Interviewer: The site on this glutaredoxin from Bacilli combines greasy side chains on helices, charged residues beside them, and loops with exposed backbone. How does a 90-residue minibinder cover the nonpolar parts while accommodating the polar ones? These are the sequences.

Target: MENNILYYSDVCPDTKSFLNELNRLEVRFKSVNITESISNLKEFLAVRDNEAVFNDKKETNQVGIPVLVTEDKEYLFDGEQLRNKFDN

Starting binder: NEEEKKKQKLFKILDQMLEVLEKFHGPGNEAYKALKKFVEQLKKDPEVDAEFIRKVVDIFRDLIRALAKMLPPASSKALLEELEEVEKNN

The two are predicted to dock like this:
């Protein structure tokens, strides 16, 4: 059961390395490409606009992708955070 | 009306941002094509309002800035300068 959600865009250069780490760590997840459809973007913005963890992203004009939202509601933005959560 | 006028101004900004991206990355660039298709969806959707399009402008800005880093330094700087001019003039 994939209870983790990856919000990403094919356009974002960081996506490839982030996906490589997820696959290496054997993390299961549902993928949402936020630039594929208006519905997908609205889904991501509902999270981004209502979670305080994104406040720094908004203040520095960053979208906040790629991001893995874990089942237990952690927000992981880079390979180090992925390794800290899932390595072991 | 005022809402439609706001939407058209924002669509013009998005079109100009895409023109800058196309100039530096080329019309065959997959990122350019994906963002162009997204704008086409926005323009056809009657439920989209100006507030949402403004959020799209913010997202496009950050994505294009990230894509500029994939270019040689001189080209990256030129792209970012043109991107700033688009938003400054609107």
């Amino acid at each position: 059961m994939e209870n983790n959600i990856l919000y990403y865009s094919d356009v974002c250069p960081d996506t490839k390395s982030f996906l490589n780490e997820l696959n290496r760590l054997e993390v299961r997840f549902k993928s949402v490409n936020i630039t594929e459809s208006i519905s997908n973007l609205k889904e991501f913005l509902a999270v981004r606009d209502n979670e305080a963890v994104f406040n720094d992203k908004k203040e520095t004009n960053q979208v906040g992708i790629p991001v893995l939202v874990t089942e237990d509601k952690e927000y992981l933005f880079d390979g180090e955070q992925l390794r800290n959560k899932f390595d072991n | 009306n005022e809402e439609e006028k706001k939407k058209q101004k924002l669509f013009k900004i998005l079109d100009q941002m895409l023109e800058v991206l196309e100039k530096f990355h080329g019309p065959g660039n997959e990122a350019y094509k994906a963002l162009k298709k997204f704008v086409e969806q926005l323009k056809k959707d009657p439920e989209v309002d100006a507030e949402f399009i403004r959020k799209v402008v913010d997202i496009f800005r950050d994505l294009i800035r990230a894509l500029a880093k994939m270019l040689p330094p001189a080209s990256s700087k030129a792209l970012l300068e043109e991107l700033e001019e688009v938003e400054k003039n609107n």

Designer: It uses its second and third helices to reach the target's loop at V11, C12 and P13, the stretch from T35 to D49, and the loop from N61 to V63. All structures and outcomes here are computed, with each effect judged by comparing predicted interfaces, and none is measured.

Interviewer: Take binder F38->L with F52->S. F38, on helix 2, lies against target T35, S37, I38 and L41, while F52, on helix 3, covers target I38, L41, K42 and L45.

Designer: This variant is predicted to bind worse than the start. L38 no longer reaches target L41, S52 makes no lasting contact, and binder L35 loses its contacts too. Smaller side chains probably leave the nonpolar patch underfilled, though the pair cannot show each substitution's share.

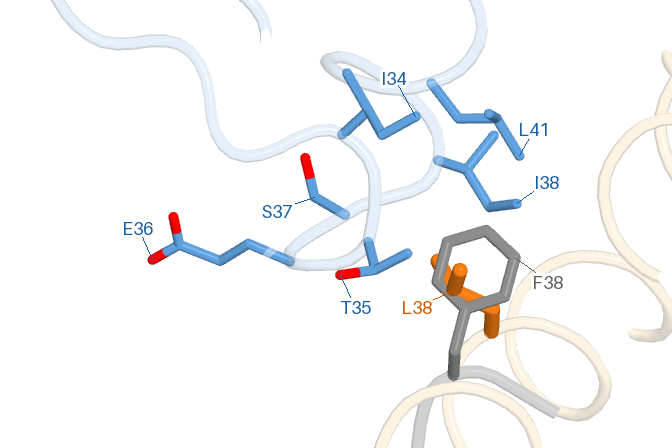
Binder F38->L near target T35, S37, I38 and L41, with the old side chain gray, the new one orange and target residues blue. In every panel, a dashed line is a polar contact in that particular model; some don't hold up in repeat predictions, and the text doesn't count them.

Interviewer: What about I59->F on helix 3? The isoleucine touches target L41 and V63.

Designer: The substitution is computed to be unfavorable. The ring keeps those partners and adds target I34 and T35, but binder L35 loses target T35 and binder F52 loses target L45. Binder D62 also trades a hydrogen bond to the target's Q62 backbone for a salt bridge with R48. The extra bulk may unsettle its neighbors.

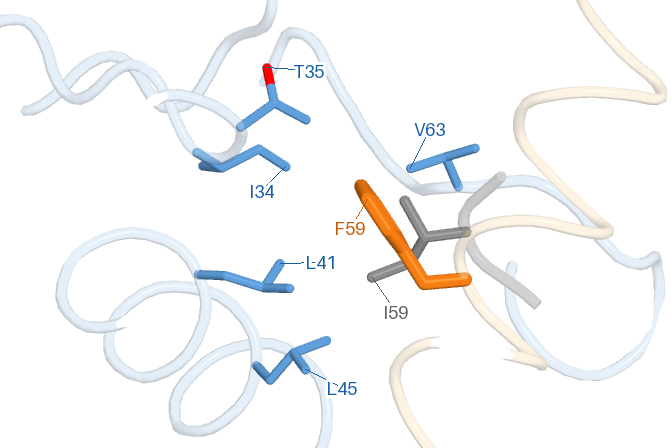
Binder I59->F with target I34, T35, L41, L45 and V63.

Interviewer: On the same helix, V56 only grazes target L41. How does V56->I fare?

Designer: It is predicted to bind worse. Isoleucine makes fuller contact with L41, while binder L35 comes away from target T35. A local gain may disturb the fit elsewhere.

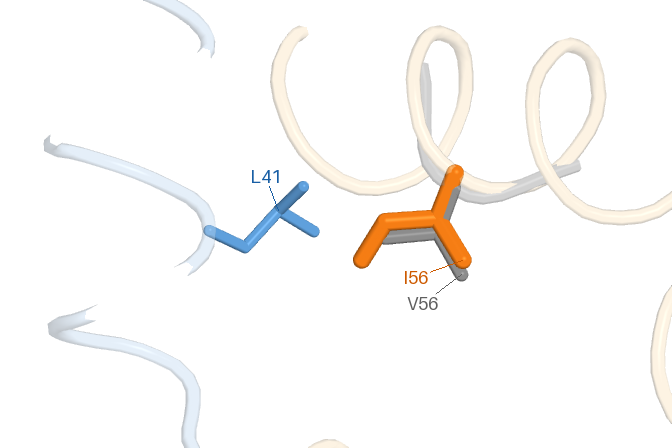
Binder V56->I beside target L41.

Interviewer: Consider L35->Q with D62->F. Binder L35, on helix 2, touches target V11 and T35. Binder D62, on helix 3, rests on target N61, Q62 and V63 and hydrogen bonds to the backbone of Q62 and V63.

Designer: Together they are computed to be unfavorable. Q35 has no persistent partner, and F62 keeps only V63, without the hydrogen bonds. Either loss could be responsible.

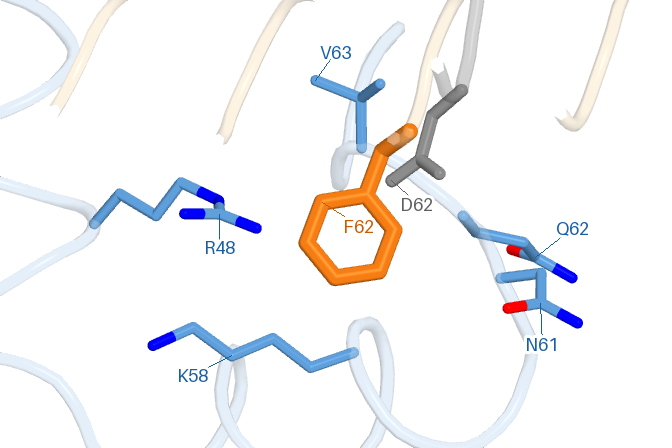
Binder D62->F with target R48, N61, Q62 and V63.

Interviewer: And L35->S alone, replacing that leucine against target V11 and T35?

Designer: The variant is predicted to bind worse. Serine just brushes V11, and binder D62 loses its hydrogen bond to the target's V63 backbone. With the glutamine variant, this suggests that the position needs a nonpolar side chain of some reach.

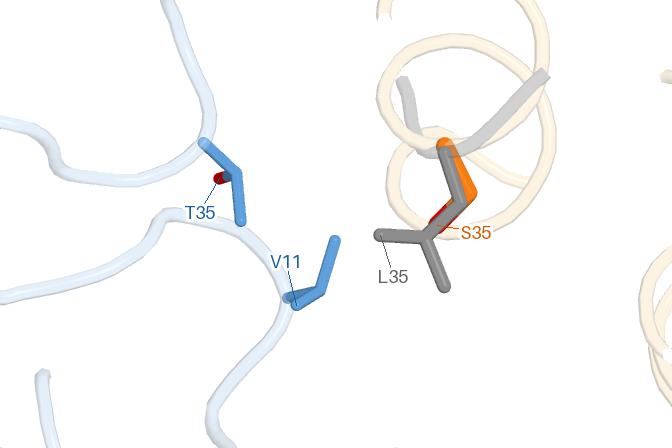
Binder L35->S near target V11 and T35.

Interviewer: What happens with L10->H and L67->N? Binder L10, on helix 1, has no regular target contact, and L67, on helix 3, leans on target V11.

Designer: This pair is predicted to bind better and becomes the baseline. N67 hydrogen bonds to the backbone of V11 and touches target P13. Binder V48 gains contact with target I38, while binder D62 loses its bond to the Q62 backbone. An amide can satisfy exposed loop backbone as leucine cannot, so N67 is a plausible cause. H10 stays clear of the target, but neither substitution appears alone.

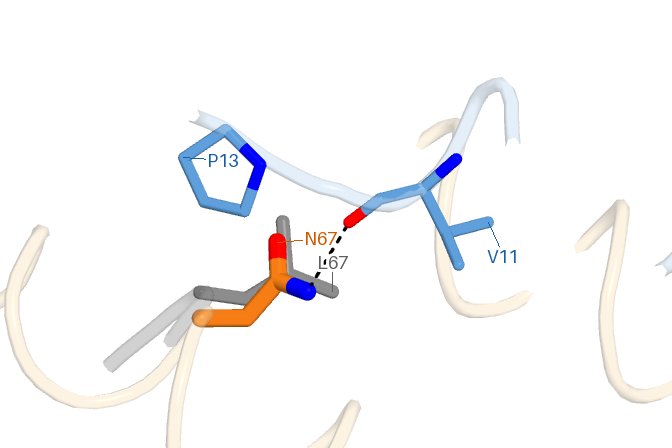
Binder L67->N with target V11 and P13.

Interviewer: From that baseline, F52->D puts a carboxylate where the ring covers target I38, L41, K42 and L45.

Designer: That is computed to be unfavorable. D52 forms a salt bridge with K42 but gives up the nonpolar partners, and binder D45 loses target I38. An exposed ion pair, competing with water, probably cannot repay the lost hydrophobic burial.

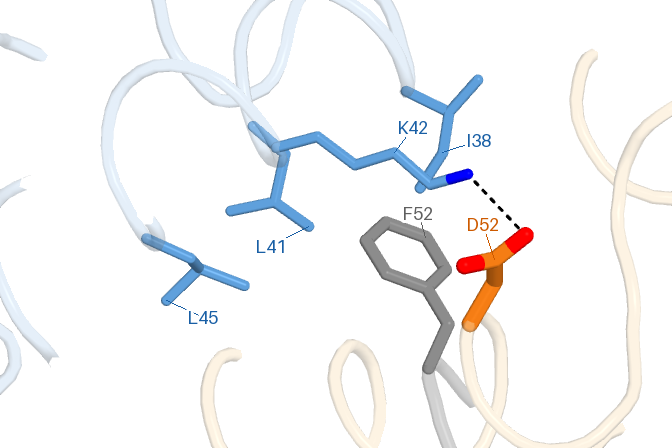
Binder F52->D with target I38, L41, K42 and L45.

Interviewer: How about D62->I? In this baseline the aspartate sits against target N61, Q62 and V63 without a steady hydrogen bond.

Designer: Here the substitution is computed to be favorable, and it is carried forward with H10 and N67. Isoleucine touches the same residues, so the contacts alone do not explain the gain. It may spare the cost of stripping water from an unpaired charge, while giving V63 a nonpolar neighbor.

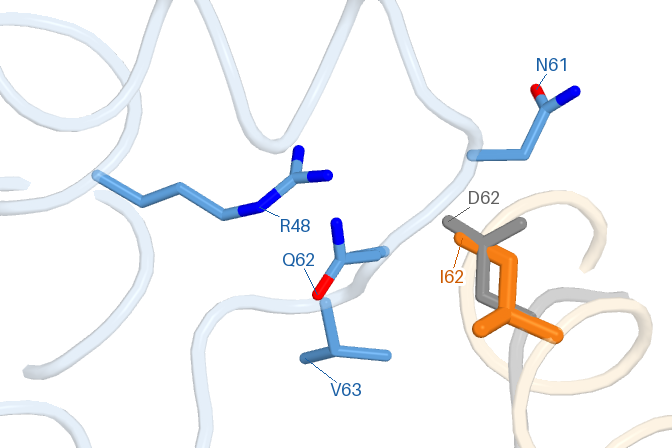
Binder D62->I with target R48, N61, Q62 and V63.

Interviewer: Now F38->L by itself, where the ring meets target T35, S37, I38 and L41?

Designer: It is predicted to bind worse than the new baseline. Leucine holds T35, S37 and I38 but again falls short of L41. With the substitution isolated, the ring's reach looks like the likely difference.

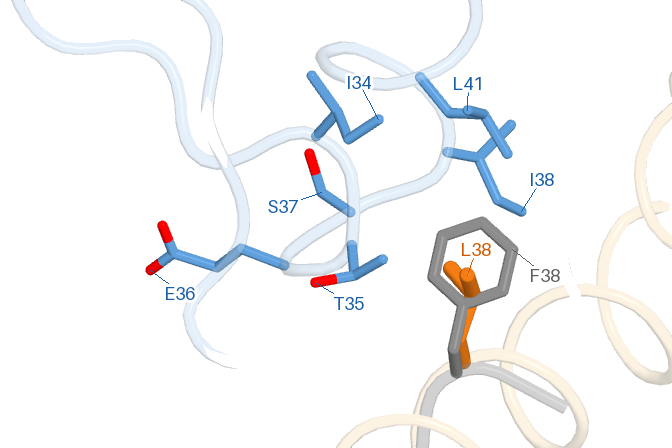
Binder F38->L with target residues I34 through I38 and L41.

Interviewer: Take L42->F with F52->H. Binder L42, on helix 2, touches target I38, and F52 spans target I38, L41, K42 and L45.

Designer: This variant is predicted to bind far worse. F42 still meets I38, but H52 retains only K42. A smaller, more polar ring seems a poor cover for this patch, although F42 may share in the penalty.

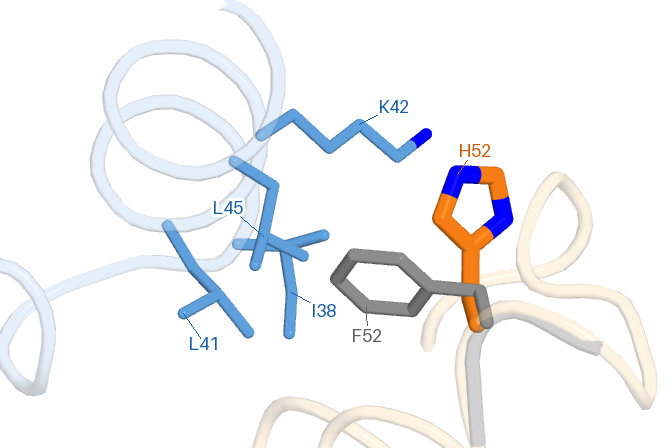
Binder F52->H with target I38, L41, K42 and L45.

Interviewer: What does K69->R do? That lysine on helix 3 has no stable target contact.

Designer: The computed effect is neutral, so the baseline stays. Arginine preserves the charge and finds no partner either.

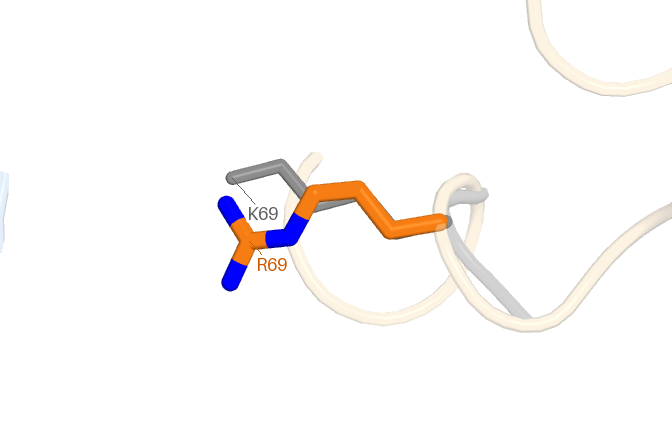
Binder K69->R, with no target residue close enough to be drawn.

Interviewer: And V39->A on helix 2, where the valine does not engage the target?

Designer: Predicted binding is about the same, and the valine stays. Alanine also makes no contact. Despite sitting next to binder F38, this position seems to contribute little to the interface.

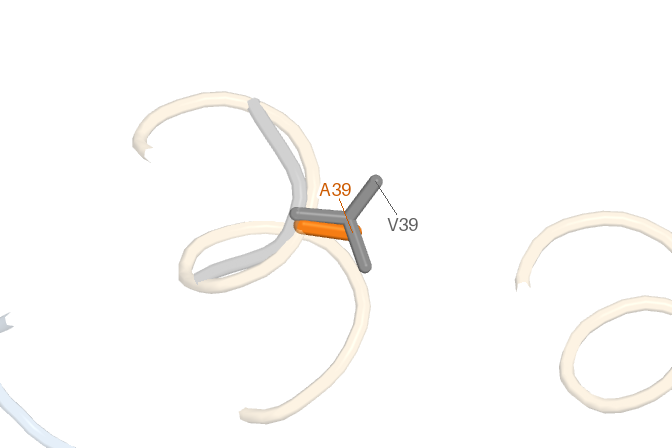
Binder V39->A, with no target residue near enough to appear.

Interviewer: Suppose F52->D comes with K69->R, replacing the ring over target I38, L41, K42 and L45 and the unengaged lysine.

Designer: The combination is computed to be unfavorable. D52 bridges to K42 and touches I38, while R69 remains free. Binder F38 loses target L41, binder D45 loses target I38, and the salt bridge from binder K55 to target D49 goes. Since K69->R alone is neutral and F52->D alone is unfavorable, the aspartate is the likely cause.

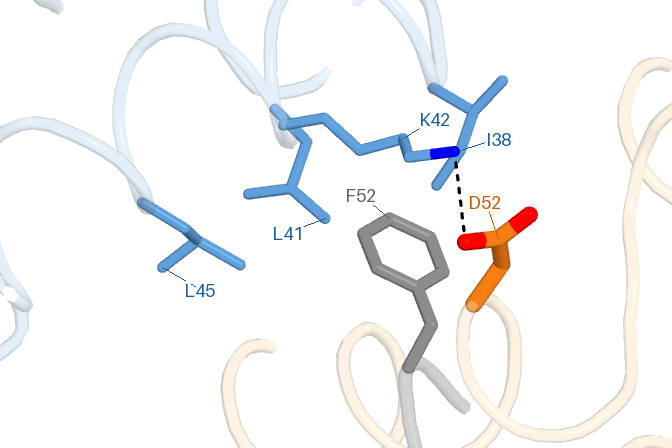
Binder F52->D among target I38, L41, K42 and L45.

Interviewer: What of K6->M with I62->L? Binder K6, on helix 1, has no settled contact, and I62 lies along target N61, Q62 and V63.

Designer: Predicted binding is essentially unchanged, and neither is kept. M6 stays off the target and L62 has the same partners as isoleucine. Target L45 passes from binder F52 to binder I59, which lets go of target V63. Position 62 appears to accept either aliphatic shape.

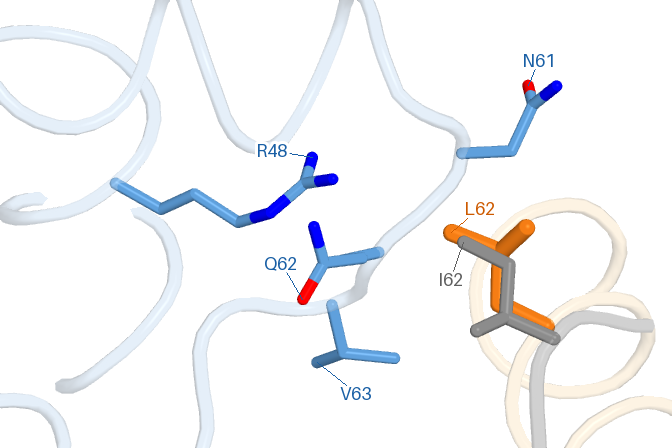
Binder I62->L with target R48, N61, Q62 and V63.

Interviewer: V48, in the binder's loop between helices 2 and 3, touches target I38. What about V48->L?

Designer: It is computed to make no real difference, so the baseline holds. Leucine also meets I38, and its added length finds no new partner.

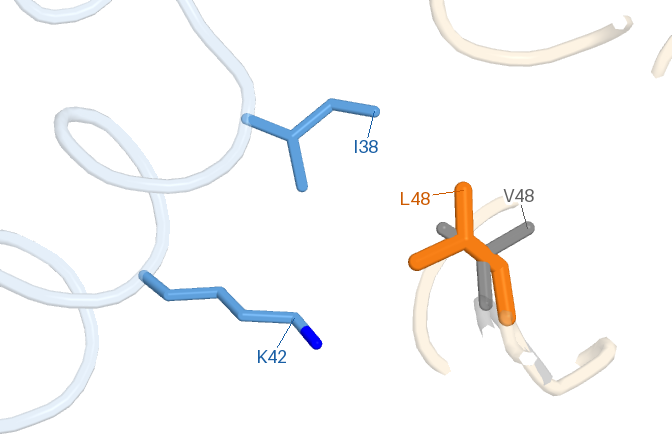
Binder V48->L near target I38 and K42.

Interviewer: Consider K69->R with M70->L on helix 3. The lysine has no partner, and the methionine rests on target P13.

Designer: The pair is computed to be neutral and is not retained. L70 keeps P13 and R69 stays unengaged. Either nonpolar side chain seems able to cover the proline.

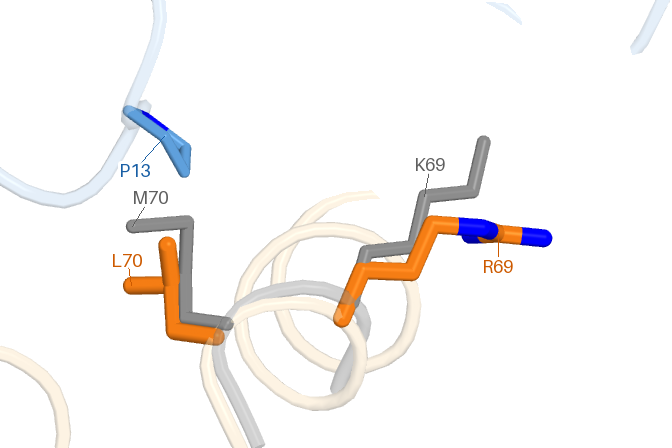
Binder M70->L and K69->R with target P13.

Interviewer: And Q41->N on helix 2? The glutamine hydrogen bonds to the backbone of target E36 and touches target I38.

Designer: This variant is predicted to bind about as well as the baseline, which stands. The shorter amide loses the hydrogen bond and only skims I38. That bond may be worth little because water can replace it.

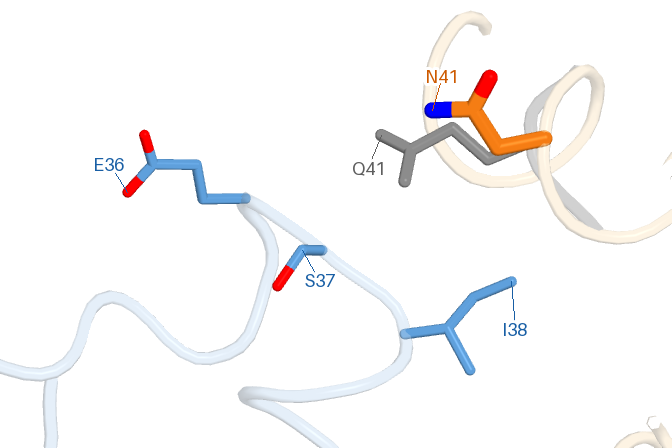
Binder Q41->N with target E36, S37 and I38.

Interviewer: Which design comes out best overall?

Designer: The one carrying L10->H, D62->I and L67->N. It is predicted to bind far better than the start, and its modelled interface is confident.

Its sequence is: NEEEKKKQKHFKILDQMLEVLEKFHGPGNEAYKALKKFVEQLKKDPEVDAEFIRKVVDIFRILIRANAKMLPPASSKALLEELEEVEKNN

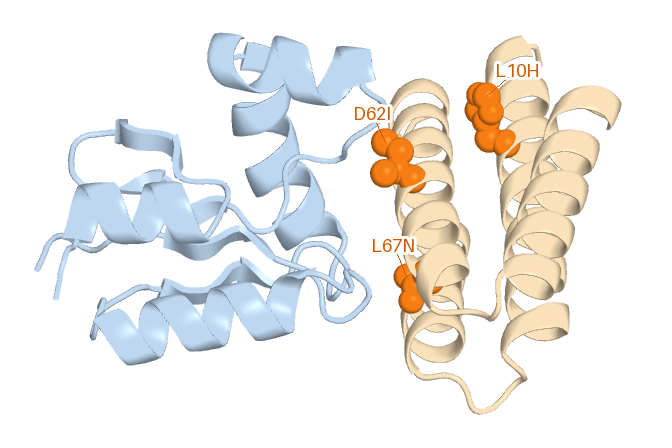
The final complex, with the target pale blue, the binder pale orange and side chains that differ from the start as orange spheres.

Interviewer: So what does this target want from a binder?

Designer: The predictions favor phenylalanines at binder positions 38 and 52 over the target's patch around I38 and L41, and leucine at 35 against target V11 and T35. Along the target's N61 to V63 loop, they favor isoleucine or leucine at binder 62. Asparagine at 67 suits the target's V11 backbone, though its benefit is seen only together with H10. Binder positions 39, 41, 48, 69 and 70 tolerate the modest changes tried.

The predictions argue against shrinking the side chains at 35 or 38, making 35 or 52 polar, and adding bulk at 56 or 59. Above all, they favor keeping the target's nonpolar patch covered over trading that cover for a salt bridge to its K42.